# Side-chain mutations in a minibinder against a bacterial DUF4738 protein

The binder covers a surface made of a long loop near the target's N-terminus, a group of β-strands with both hydrophobic and charged side chains, and a short polar loop between strands. The target is a bacterial DUF4738 domain-containing protein, and the binder is a 73-residue minibinder built from strands and loops.

Target sequence: MKISTCLCLLGFLACLSCKSDAKSGEAERTDLHVVAKPDMQDKSSERMPISDVTTRFRFRGKPCEAQVFRTPDETLPRVKDEEGNEYVDNRITLRITSEGKTLVDRSFTKDNFASVVEPRFLQHSIFEGLVYDTVTSQGVVFAASVSYPQSDLYVPIRLTLTSGGHIAMETEDLLDTYTDGGE

Starting binder sequence: MLRRIRLPDGRTFFIDDDNRVYDEDGNELYIVPRSVYARPLYIVEDDDGNEYTVFTFRRDGEVYYALRQRPRQ

Here is the predicted structure of the unmutated complex.
């Protein structure tokens, strides 16, 4: 029965048959997405800014903190783009503590991802990001990225830190990461 | 009431109760759909302790940022 036919038909009536805005993005429509005005005070952009971020989460019922410290590291090989510009690559350290006890204390460079990133891509990229994502039954998950400098060309890498300090790495499908599908 | 978000590079944004976002000069910023090329850089907090993932992407050669609020733990 029910017709709420008008509901269904209103959808047809829209003639906006190409409109699919109300589709897979429903949960994400409550999120804020803002375009910040660029600030390129140092247009050389040879170096990314230092970033020191602490994120709190719960794992197995206990409060945890992840400190992610990204800094340019002059001891790493410089990366050169097709125009000959050179960029300083980054080192990112990750420290996870719970109630004052250190559970993880690791230093990463882009070479730690050599098993999941093709060598030529890795050669031309910098280690751009390492960000807490979520907790799963397998462990604590971080999103890492290696990127061509000044570019949107990057490889997403999923890091899962399991119990016992093991780290699993795999590349992520961009569709699985954001699930926006039709934007 | 405005909630402040400070990025690690020193930029500051303000968010009102209607989830409009403003820069330090008071200009309202655009909200854009998440791009498939946007990638997360870090998580930040506002003055009320809400967490946001900061994403970055390029448009017309310039670097932009987008925020997505994370659910509370």
């Amino acid at each position: 029965m029910k017709i709420s036919t008008c509901l269904c038909l209103l959808g047809f009536l829209a003639c906006l048959s190409c409109k699919s805005d109300a589709k897979s993005g429903e949960a994400e429509r409550t999120d804020l997405h803002v375009v910040a005005k660029p600030d390129m005070q140092d247009k050389s952009s040879e170096r990314m800014p230092i970033s020191d971020v602490t994120t709190r989460f719960r794992f197995r019922g206990k409060p945890c903190e992840a400190q992610v410290f990204r800094t340019p590291d002059e001891t790493l090989p410089r990366v050169k783009d097709e125009e000959g510009n050179e960029y300083v690559d980054n080192r990112i350290t990750l420290r996870i503590t719970s109630e004052g006890k250190t559970l993880v204390d690791r230093s990463f460079t882009k070479d730690n991802f050599a098993s999941v990133v093709e060598p030529r891509f890795l050669q031309h990229s910098i280690f751009e990001g390492l960000v807490y994502d979520t907790v799963t039954s397998q462990g604590v998950v971080f999103a890492a990225s290696v990127s061509y400098p000044q570019s949107d060309l990057y490889v997403p890498i999923r890091l899962t830190l399991t119990s016992g300090g093991h780290i699993a790495m795999e590349t992520e499908d961009l569709l699985d990461t954001y699930t926006d599908g039709g934007e | 009431m405005l909630r402040r978000i400070r990025l690690p590079d020193g930029r500051t944004f303000f968010i009102d109760d209607d989830n409009r976002v403003y820069d330090e000069d008071g200009n309202e910023l655009y909200i854009v759909p998440r791009s498939v090329y946007a990638r997360p850089l870090y998580i930040v907090e506002d003055d009320d302790g809400n967490e946001y993932t900061v994403f970055t992407f390029r448009r017309d050669g310039e670097v932009y940022y987008a925020l997505r609020q994370r659910p509370r733990q």

Every structure and binding effect here is computed rather than measured. Each round mutates the best design so far, called the template, and is judged against it. Target residues are always labelled as such, and all other residues belong to the binder.

## 1. R39H and I43L

Both positions lie in strand 4. R39 forms salt bridges with target E128 and D152, hydrogen-bonds to the backbone of target S151 and rests against target Y154. I43 sits on target T55, V131 and Y132.

The variant is predicted to be a worse binder than the template, which is kept. It cannot be placed reliably on the target. Histidine is shorter than arginine and mostly uncharged, so it probably cannot bridge the acidic residues, though I43L may share the blame.

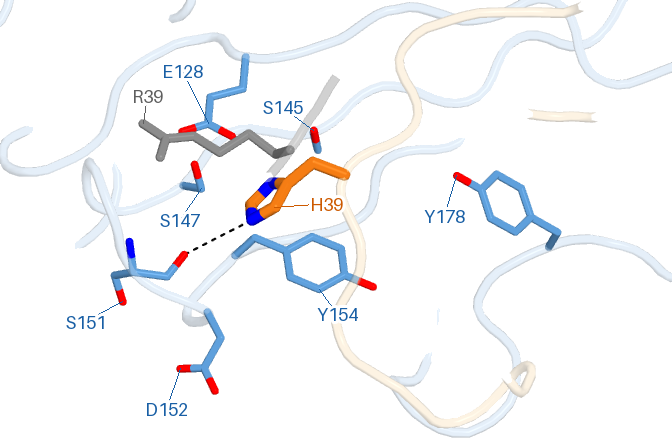
R39H, with the old side chain in gray, the new one in orange, and target residues including E128, S151, D152 and Y154 in blue. Dashes in these pictures mark polar contacts in a single prediction; the text goes by what most predictions agree on, which may be fewer bonds.

## 2. P33L and R58K

Loop residue P33 has no lasting contact with the target. R58, in strand 5, lies along target Q150, S151 and D152, hydrogen-bonding to target Q150 and, through its own backbone, to target D152.

As a result of the pair, predicted affinity decreases, and the template stands. No dependable bound structure emerges. Removing proline may loosen the loop, and lysine lacks arginine's flat end group, but the two effects cannot be separated.

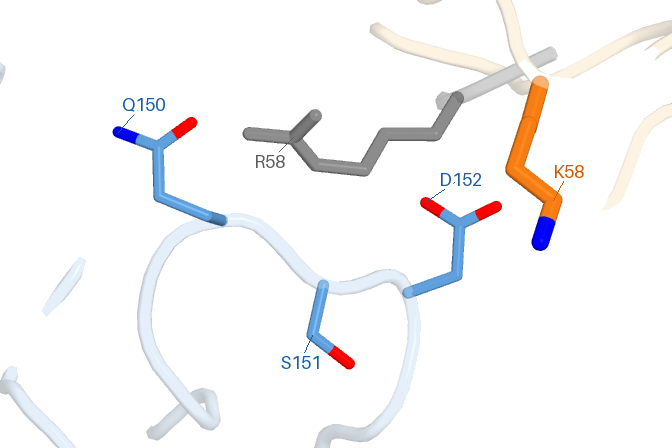
R58K beside target Q150, S151 and D152, with the variant overlaid on the template's pose.

## 3. R34V and L67Y

R34, in a loop, forms a salt bridge with target E28 and touches target H33. L67, in strand 6, pairs its backbone with that of target H33 and leans on target V34.

The predicted affinity of this variant is down, so neither mutation is kept. Its position on the target is uncertain. Tyrosine may be too bulky where the backbones pair, although a cost from R34V cannot be excluded.

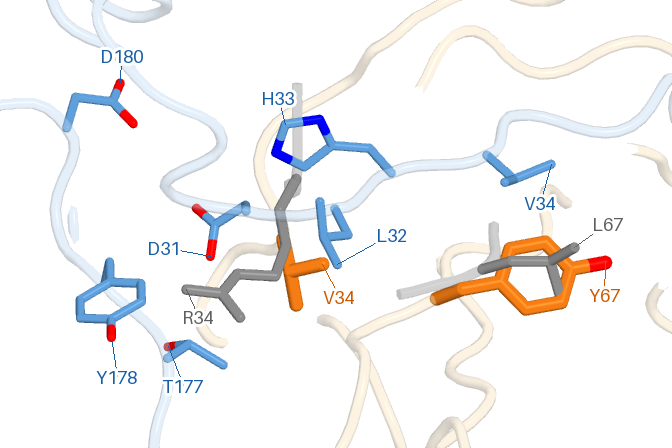
R34V and L67Y, with target D31, L32, H33 and V34 among the residues drawn.

## 4. Y42E

Y42, in strand 4, rests against target V53.

Taken on its own, Y42E appears to favor binding in the prediction, and the variant becomes the template. E42 hydrogen-bonds to target S51 and forms a salt bridge with target R70. The binder shifts, bringing R11 against target K37, while P8 leaves target S51 and the binder's own R70 loses its hydrogen bond to the backbone of target D133. A carboxylate probably suits this site because it can pair with both a hydroxyl and a positive charge.

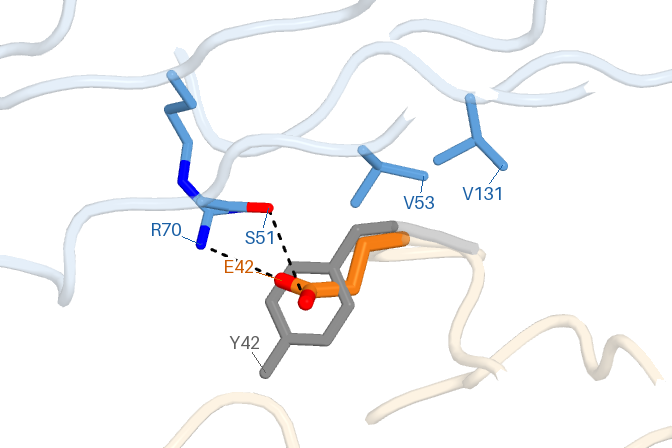
Y42E among target S51, V53, R70 and V131.

## 5. A38R and V63A

Loop residue A38 only grazes target Y154, and V63, in strand 6, only grazes target K37.

Predicted binding places the pair far below the template, and it is dropped. No trustworthy complex is obtained, and the faint original contacts do not explain so large a loss. One possibility is that a long, charged residue at 38 disturbs the loop leading into R39.

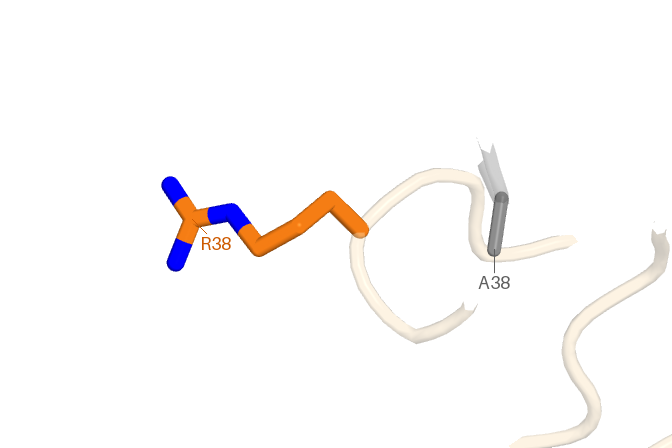
A38R, with the variant overlaid on the template's pose and no target residue near enough to draw.

## 6. A66N and R70Y

A66, in strand 6, lightly touches target H33 and V34. R70, in the binder's C-terminal loop, lies against target Y132.

This variant is expected to be a far worse binder than the template, which stays. Its binding geometry is unresolved. Asparagine may fit poorly beside the target's long loop, or tyrosine may be a poor substitute for arginine's charge and reach.

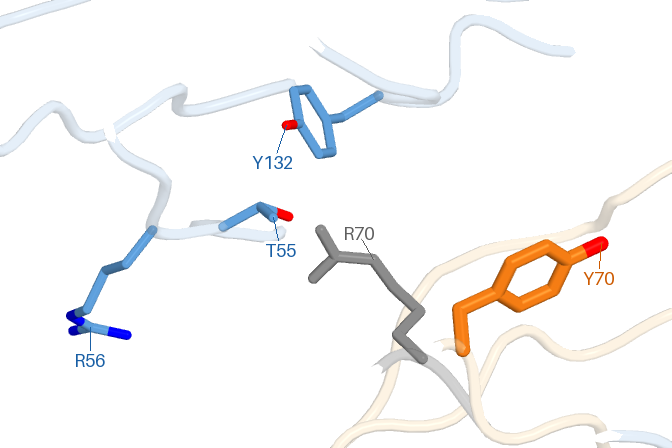
R70Y near target T55, R56 and Y132, with the variant overlaid on the template's pose.

## 7. V63R

V63, which makes only glancing contact with target K37, is now mutated alone.

With V63R, predicted affinity roughly holds, and the template keeps valine. R63 forms a salt bridge with target D42. The binder moves, so that Y52 meets target L32 but L67 loses its backbone pairing with target H33. The gains and the loss may offset each other.

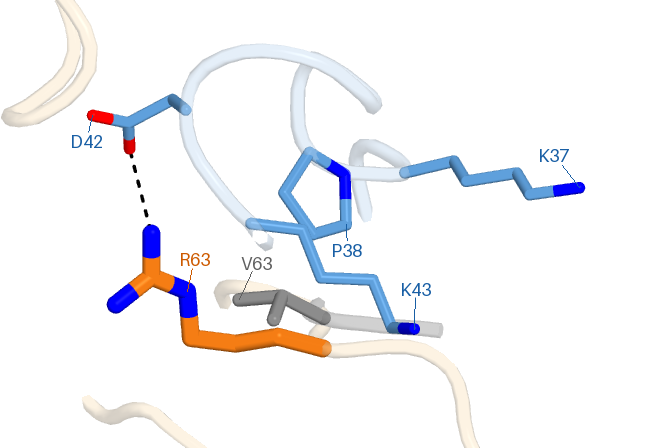
V63R with target K37, P38, D42 and K43.

## 8. I31T

Loop residue I31 brushes target H33 and V34.

Computed affinity is down for I31T, so isoleucine stays. T31 settles against target H33, and a shift of the binder restores the hydrogen bond from R70 to the backbone of target D133. These added contacts do not explain the decline. The larger, nonpolar isoleucine may help support the binder's own loop.

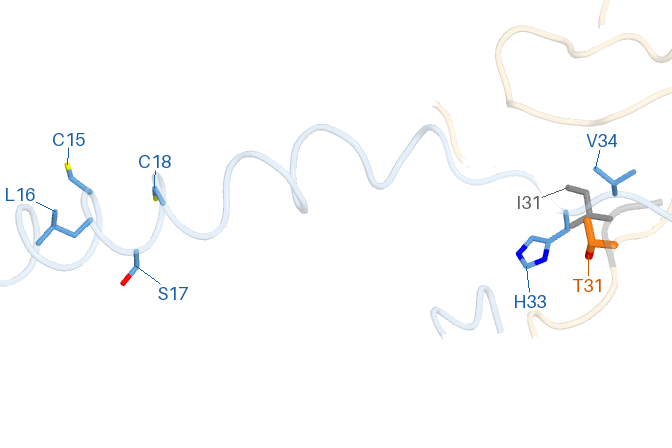
I31T with target H33, V34 and the target segment from C15 to C18.

## 9. Y30E

Y30, in the same loop, makes marginal contact with target V34.

On its own, Y30E is predicted to favor binding, and it joins the template. E30 merely skims target V35, but the binder repositions and I15 comes to rest on target L32. The benefit is probably indirect, perhaps arising from that repositioning or from a more suitable charge at the edge of the interface.

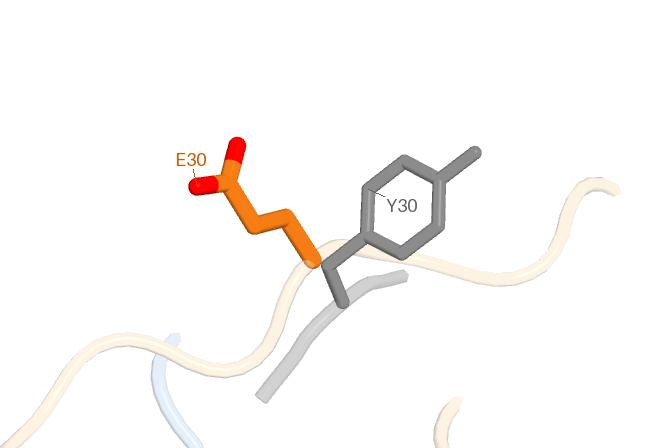
Y30E, with no target residue within drawing distance.

## 10. F13Q and R58F

F13, in strand 2, has no stable target contact in this template. R58 still lies along target Q150, S151 and D152, with hydrogen bonds to target Q150 and D152.

Modelled binding puts the pair above the template, and both mutations are carried forward. Q13 grazes target V34 and A36, while F58 lies against target S151 and D152 without the old hydrogen bonds. In the shifted complex, R39 gains contact with target S147 but loses its salt bridge to target D152, V63 meets target Q150, and I43 leaves target T55. A flat ring may cover the short loop well, though neither mutation can be credited alone.

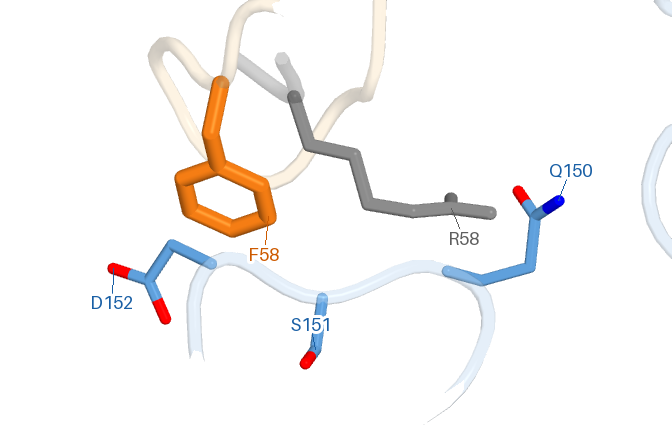
R58F against target Q150, S151 and D152.

## 11. R39Q

R39 now forms a salt bridge with target E128, hydrogen-bonds to target S147 and the backbone of target S151, and lies against target Y154.

The R39Q variant is predicted to be a far worse binder than the template and is discarded. It finds no well-defined place on the target. Glutamine can donate hydrogen bonds but is shorter and neutral, which suggests that this acidic site needs arginine's charge, its reach or both.

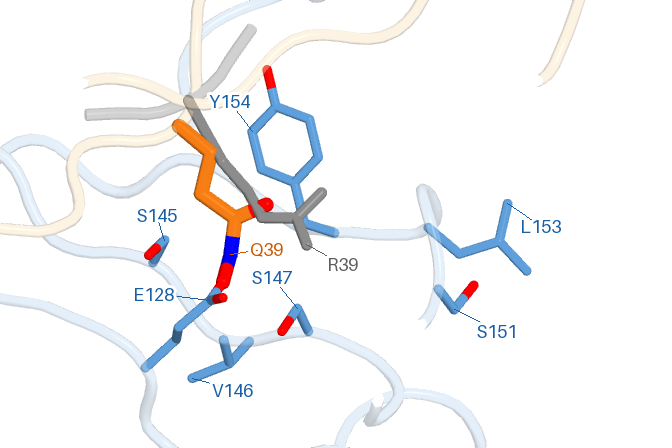
R39Q with nearby target residues, including E128, S147, S151 and Y154.

## 12. E30K and F58I

E30 sits at the fringe of target H33, V34 and V35. F58 covers target S151 and D152.

As a result of these mutations, predicted affinity decreases sharply, and the template is unchanged. K30 stays peripheral, while I58 touches target Q150 and S151 and makes a backbone hydrogen bond to target D152. As the binder shifts, R11 meets target P38, R39 trades contact with target S147 for a salt bridge to target D152, and V63 leaves target Q150. These exchanges do not clearly explain the loss. The charge reversal at 30, the missing ring at 58 or both may be responsible.

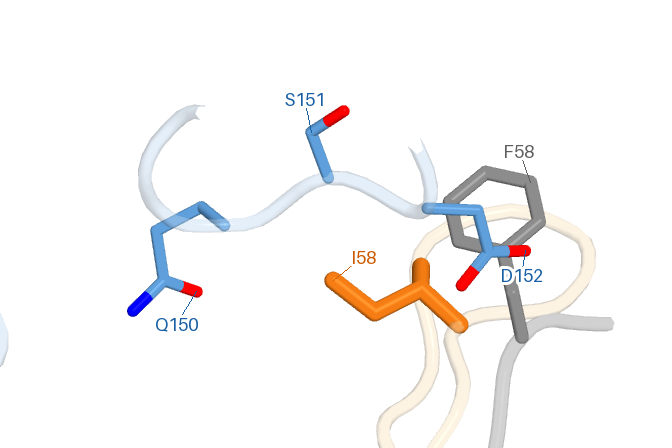
F58I with target Q150, S151 and D152, the template overlaid on the variant's pose.

## 13. R70L

The binder's R70 lies against target Y132 and hydrogen-bonds to the backbone of target D133.

Expected affinity is far down for R70L, so arginine is retained. L70 hardly reaches target D133, and both original interactions disappear. The binder moves, returning I43 to target T55 and drawing V63 away from target Q150. Leucine's shorter, nonpolar side chain cannot donate a hydrogen bond, which probably leaves this end of the binder poorly anchored.

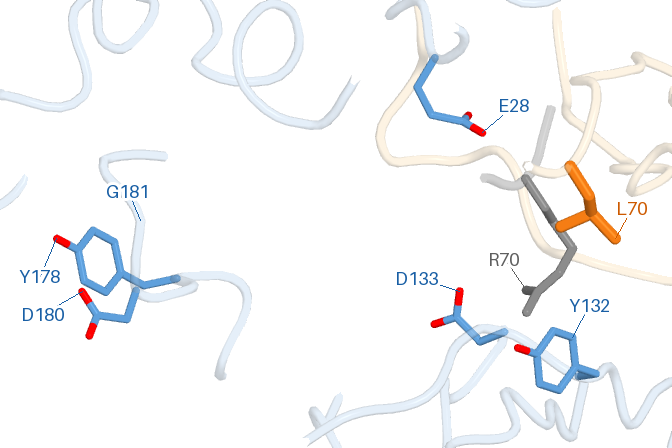
R70L with target residues including Y132, D133, Y178 and D180.

## 14. R39G

This mutation removes the side chain with which R39 engages target E128, S147, S151 and Y154.

Taken alone, R39G appears to strongly disfavor binding in the prediction, and it is not kept. No reliable bound arrangement is found. Glycine may also destabilize strand 4, but the histidine and glutamine variants point to the loss of arginine's interactions as the likely common cause.

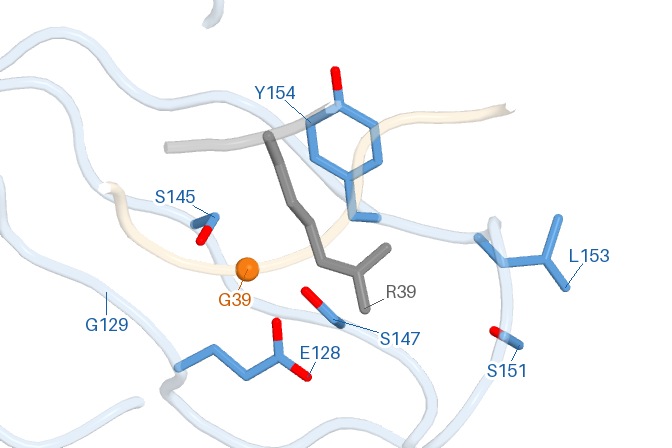
R39G near target E128, S147, S151 and Y154, with the variant overlaid on the template's pose.

## 15. R70K

Lysine keeps the positive charge of R70, which contacts target Y132 and the backbone of target D133.

Computed binding places R70K far below the template, which stays as it is. K70 still rests on target Y132, and I31 gains contact with target H33, but the hydrogen bond to target D133 is gone. Charge alone seems insufficient. Together with the tyrosine and leucine variants, this suggests a need for the shape and hydrogen bonding of arginine's guanidinium group.

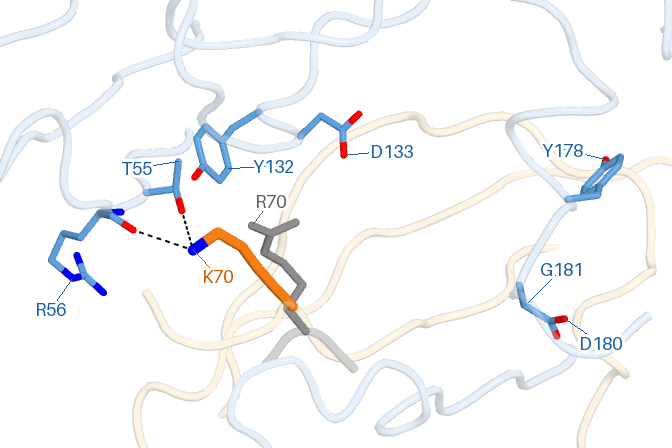
R70K with target residues including T55, R56, Y132 and D133.

## 16. Y37N and V63R

Loop residue Y37 leans on target D152, and V63 now touches target Q150.

The variant is predicted to be a better binder than the template and replaces it. N37 hydrogen-bonds to target Y154, and R63 forms a salt bridge with target E128. R39 regains its salt bridge to target D152 while easing off target S147. F58 swaps its packing against target D152 for a backbone hydrogen bond, and L67 pairs with the backbone of target L32.

Extra positive charge plausibly suits this acidic patch. However, V63R alone is about neutral in round 7, where it reaches target D42 from an earlier template, so the gain may depend on Y37N or on the intervening mutations.

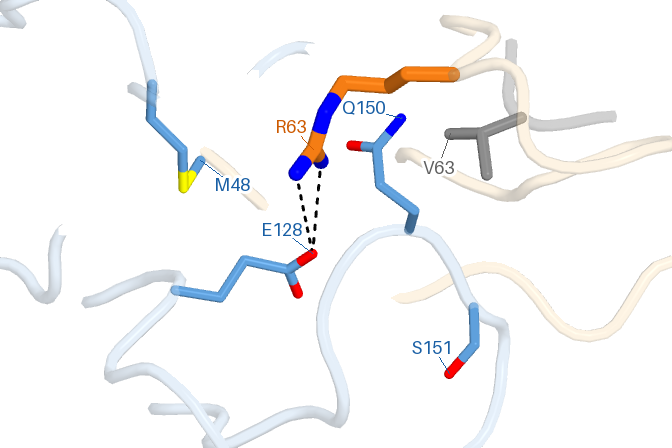
V63R with target M48, E128, Q150 and S151.

## 17. R34N

In this template, loop residue R34 has no persistent contact with the target.

With R34N, modelled affinity stays about the same, and the template keeps arginine. N34 finds no steady partner either. The position probably contributes little to the interface in this arrangement.

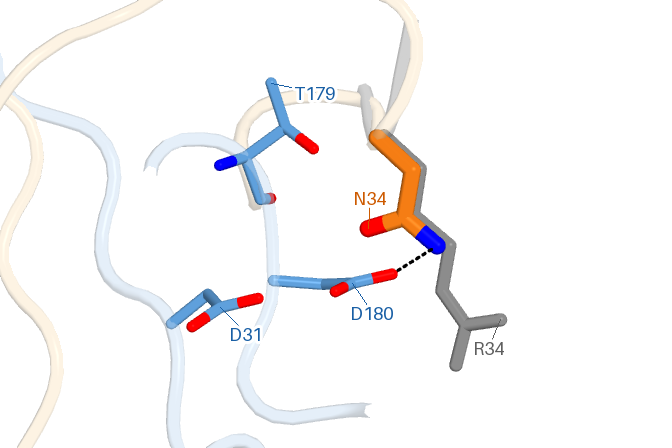
R34N with target D31, T179 and D180, the template overlaid on the variant's pose.

## 18. V21W

V21, in strand 3, sits against target L32 and V34.

Predicted affinity is essentially flat for V21W, and valine is kept. W21 touches target V34 but no longer target L32. I15 also leaves target L32, while R68 meets target H33. L67 moves its backbone pairing from target L32 to target V34 and stops packing against the latter. The target's loop seems to accommodate the large ring by exchanging contacts, with no net benefit.

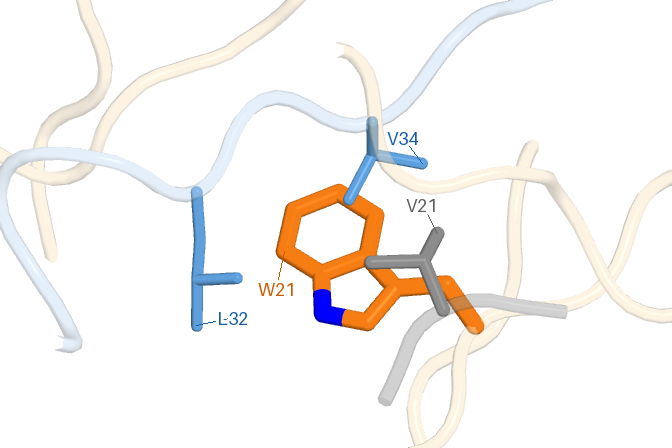
V21W beside target L32 and V34.

## The best design

The best design is the variant from round 16, which carries F13Q, Y30E, Y37N, Y42E, R58F and V63R. It is predicted to bind far better than the starting design, and its interface is modelled with confidence.

Final binder sequence: MLRRIRLPDGRTQFIDDDNRVYDEDGNELEIVPRSVNARPLEIVEDDDGNEYTVFTFFRDGERYYALRQRPRQ

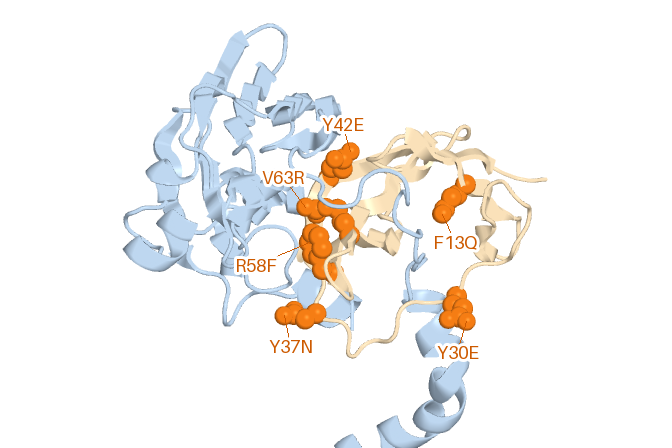
The whole final complex, with the target in pale blue, the binder in pale orange and the side chains that differ from the start as orange spheres.

## What this target wants from a binder

The predictions most clearly favor arginine at binder positions 39 and 70. R39 bridges target E128 and D152 beside target Y154, while R70 lies on target Y132 and bonds to the backbone of target D133. They also favor glutamate at 42, facing target S51 and target R70, and at 30, where direct contacts do not explain the benefit.

Phenylalanine at 58, over the target's short loop, is favored together with glutamine at 13. So is asparagine at 37, bonding to target Y154, together with arginine at 63, facing target E128. The support for each applies to the pair.

Nonpolar contacts fill out the modelled interface. I15, V21 and L67 gather around target L32, strand 6 pairs with the backbone of the target's long loop, and P40 and I43 cover target V131. Tryptophan at 21 and asparagine at 34 are tolerated without predicted gain.

The predictions argue against replacing R39 with shorter, neutral residues, replacing R70 even with lysine, or putting threonine at 31. They also disfavor the combinations E30K with F58I, A38R with V63A, P33L with R58K, and R34V with L67Y.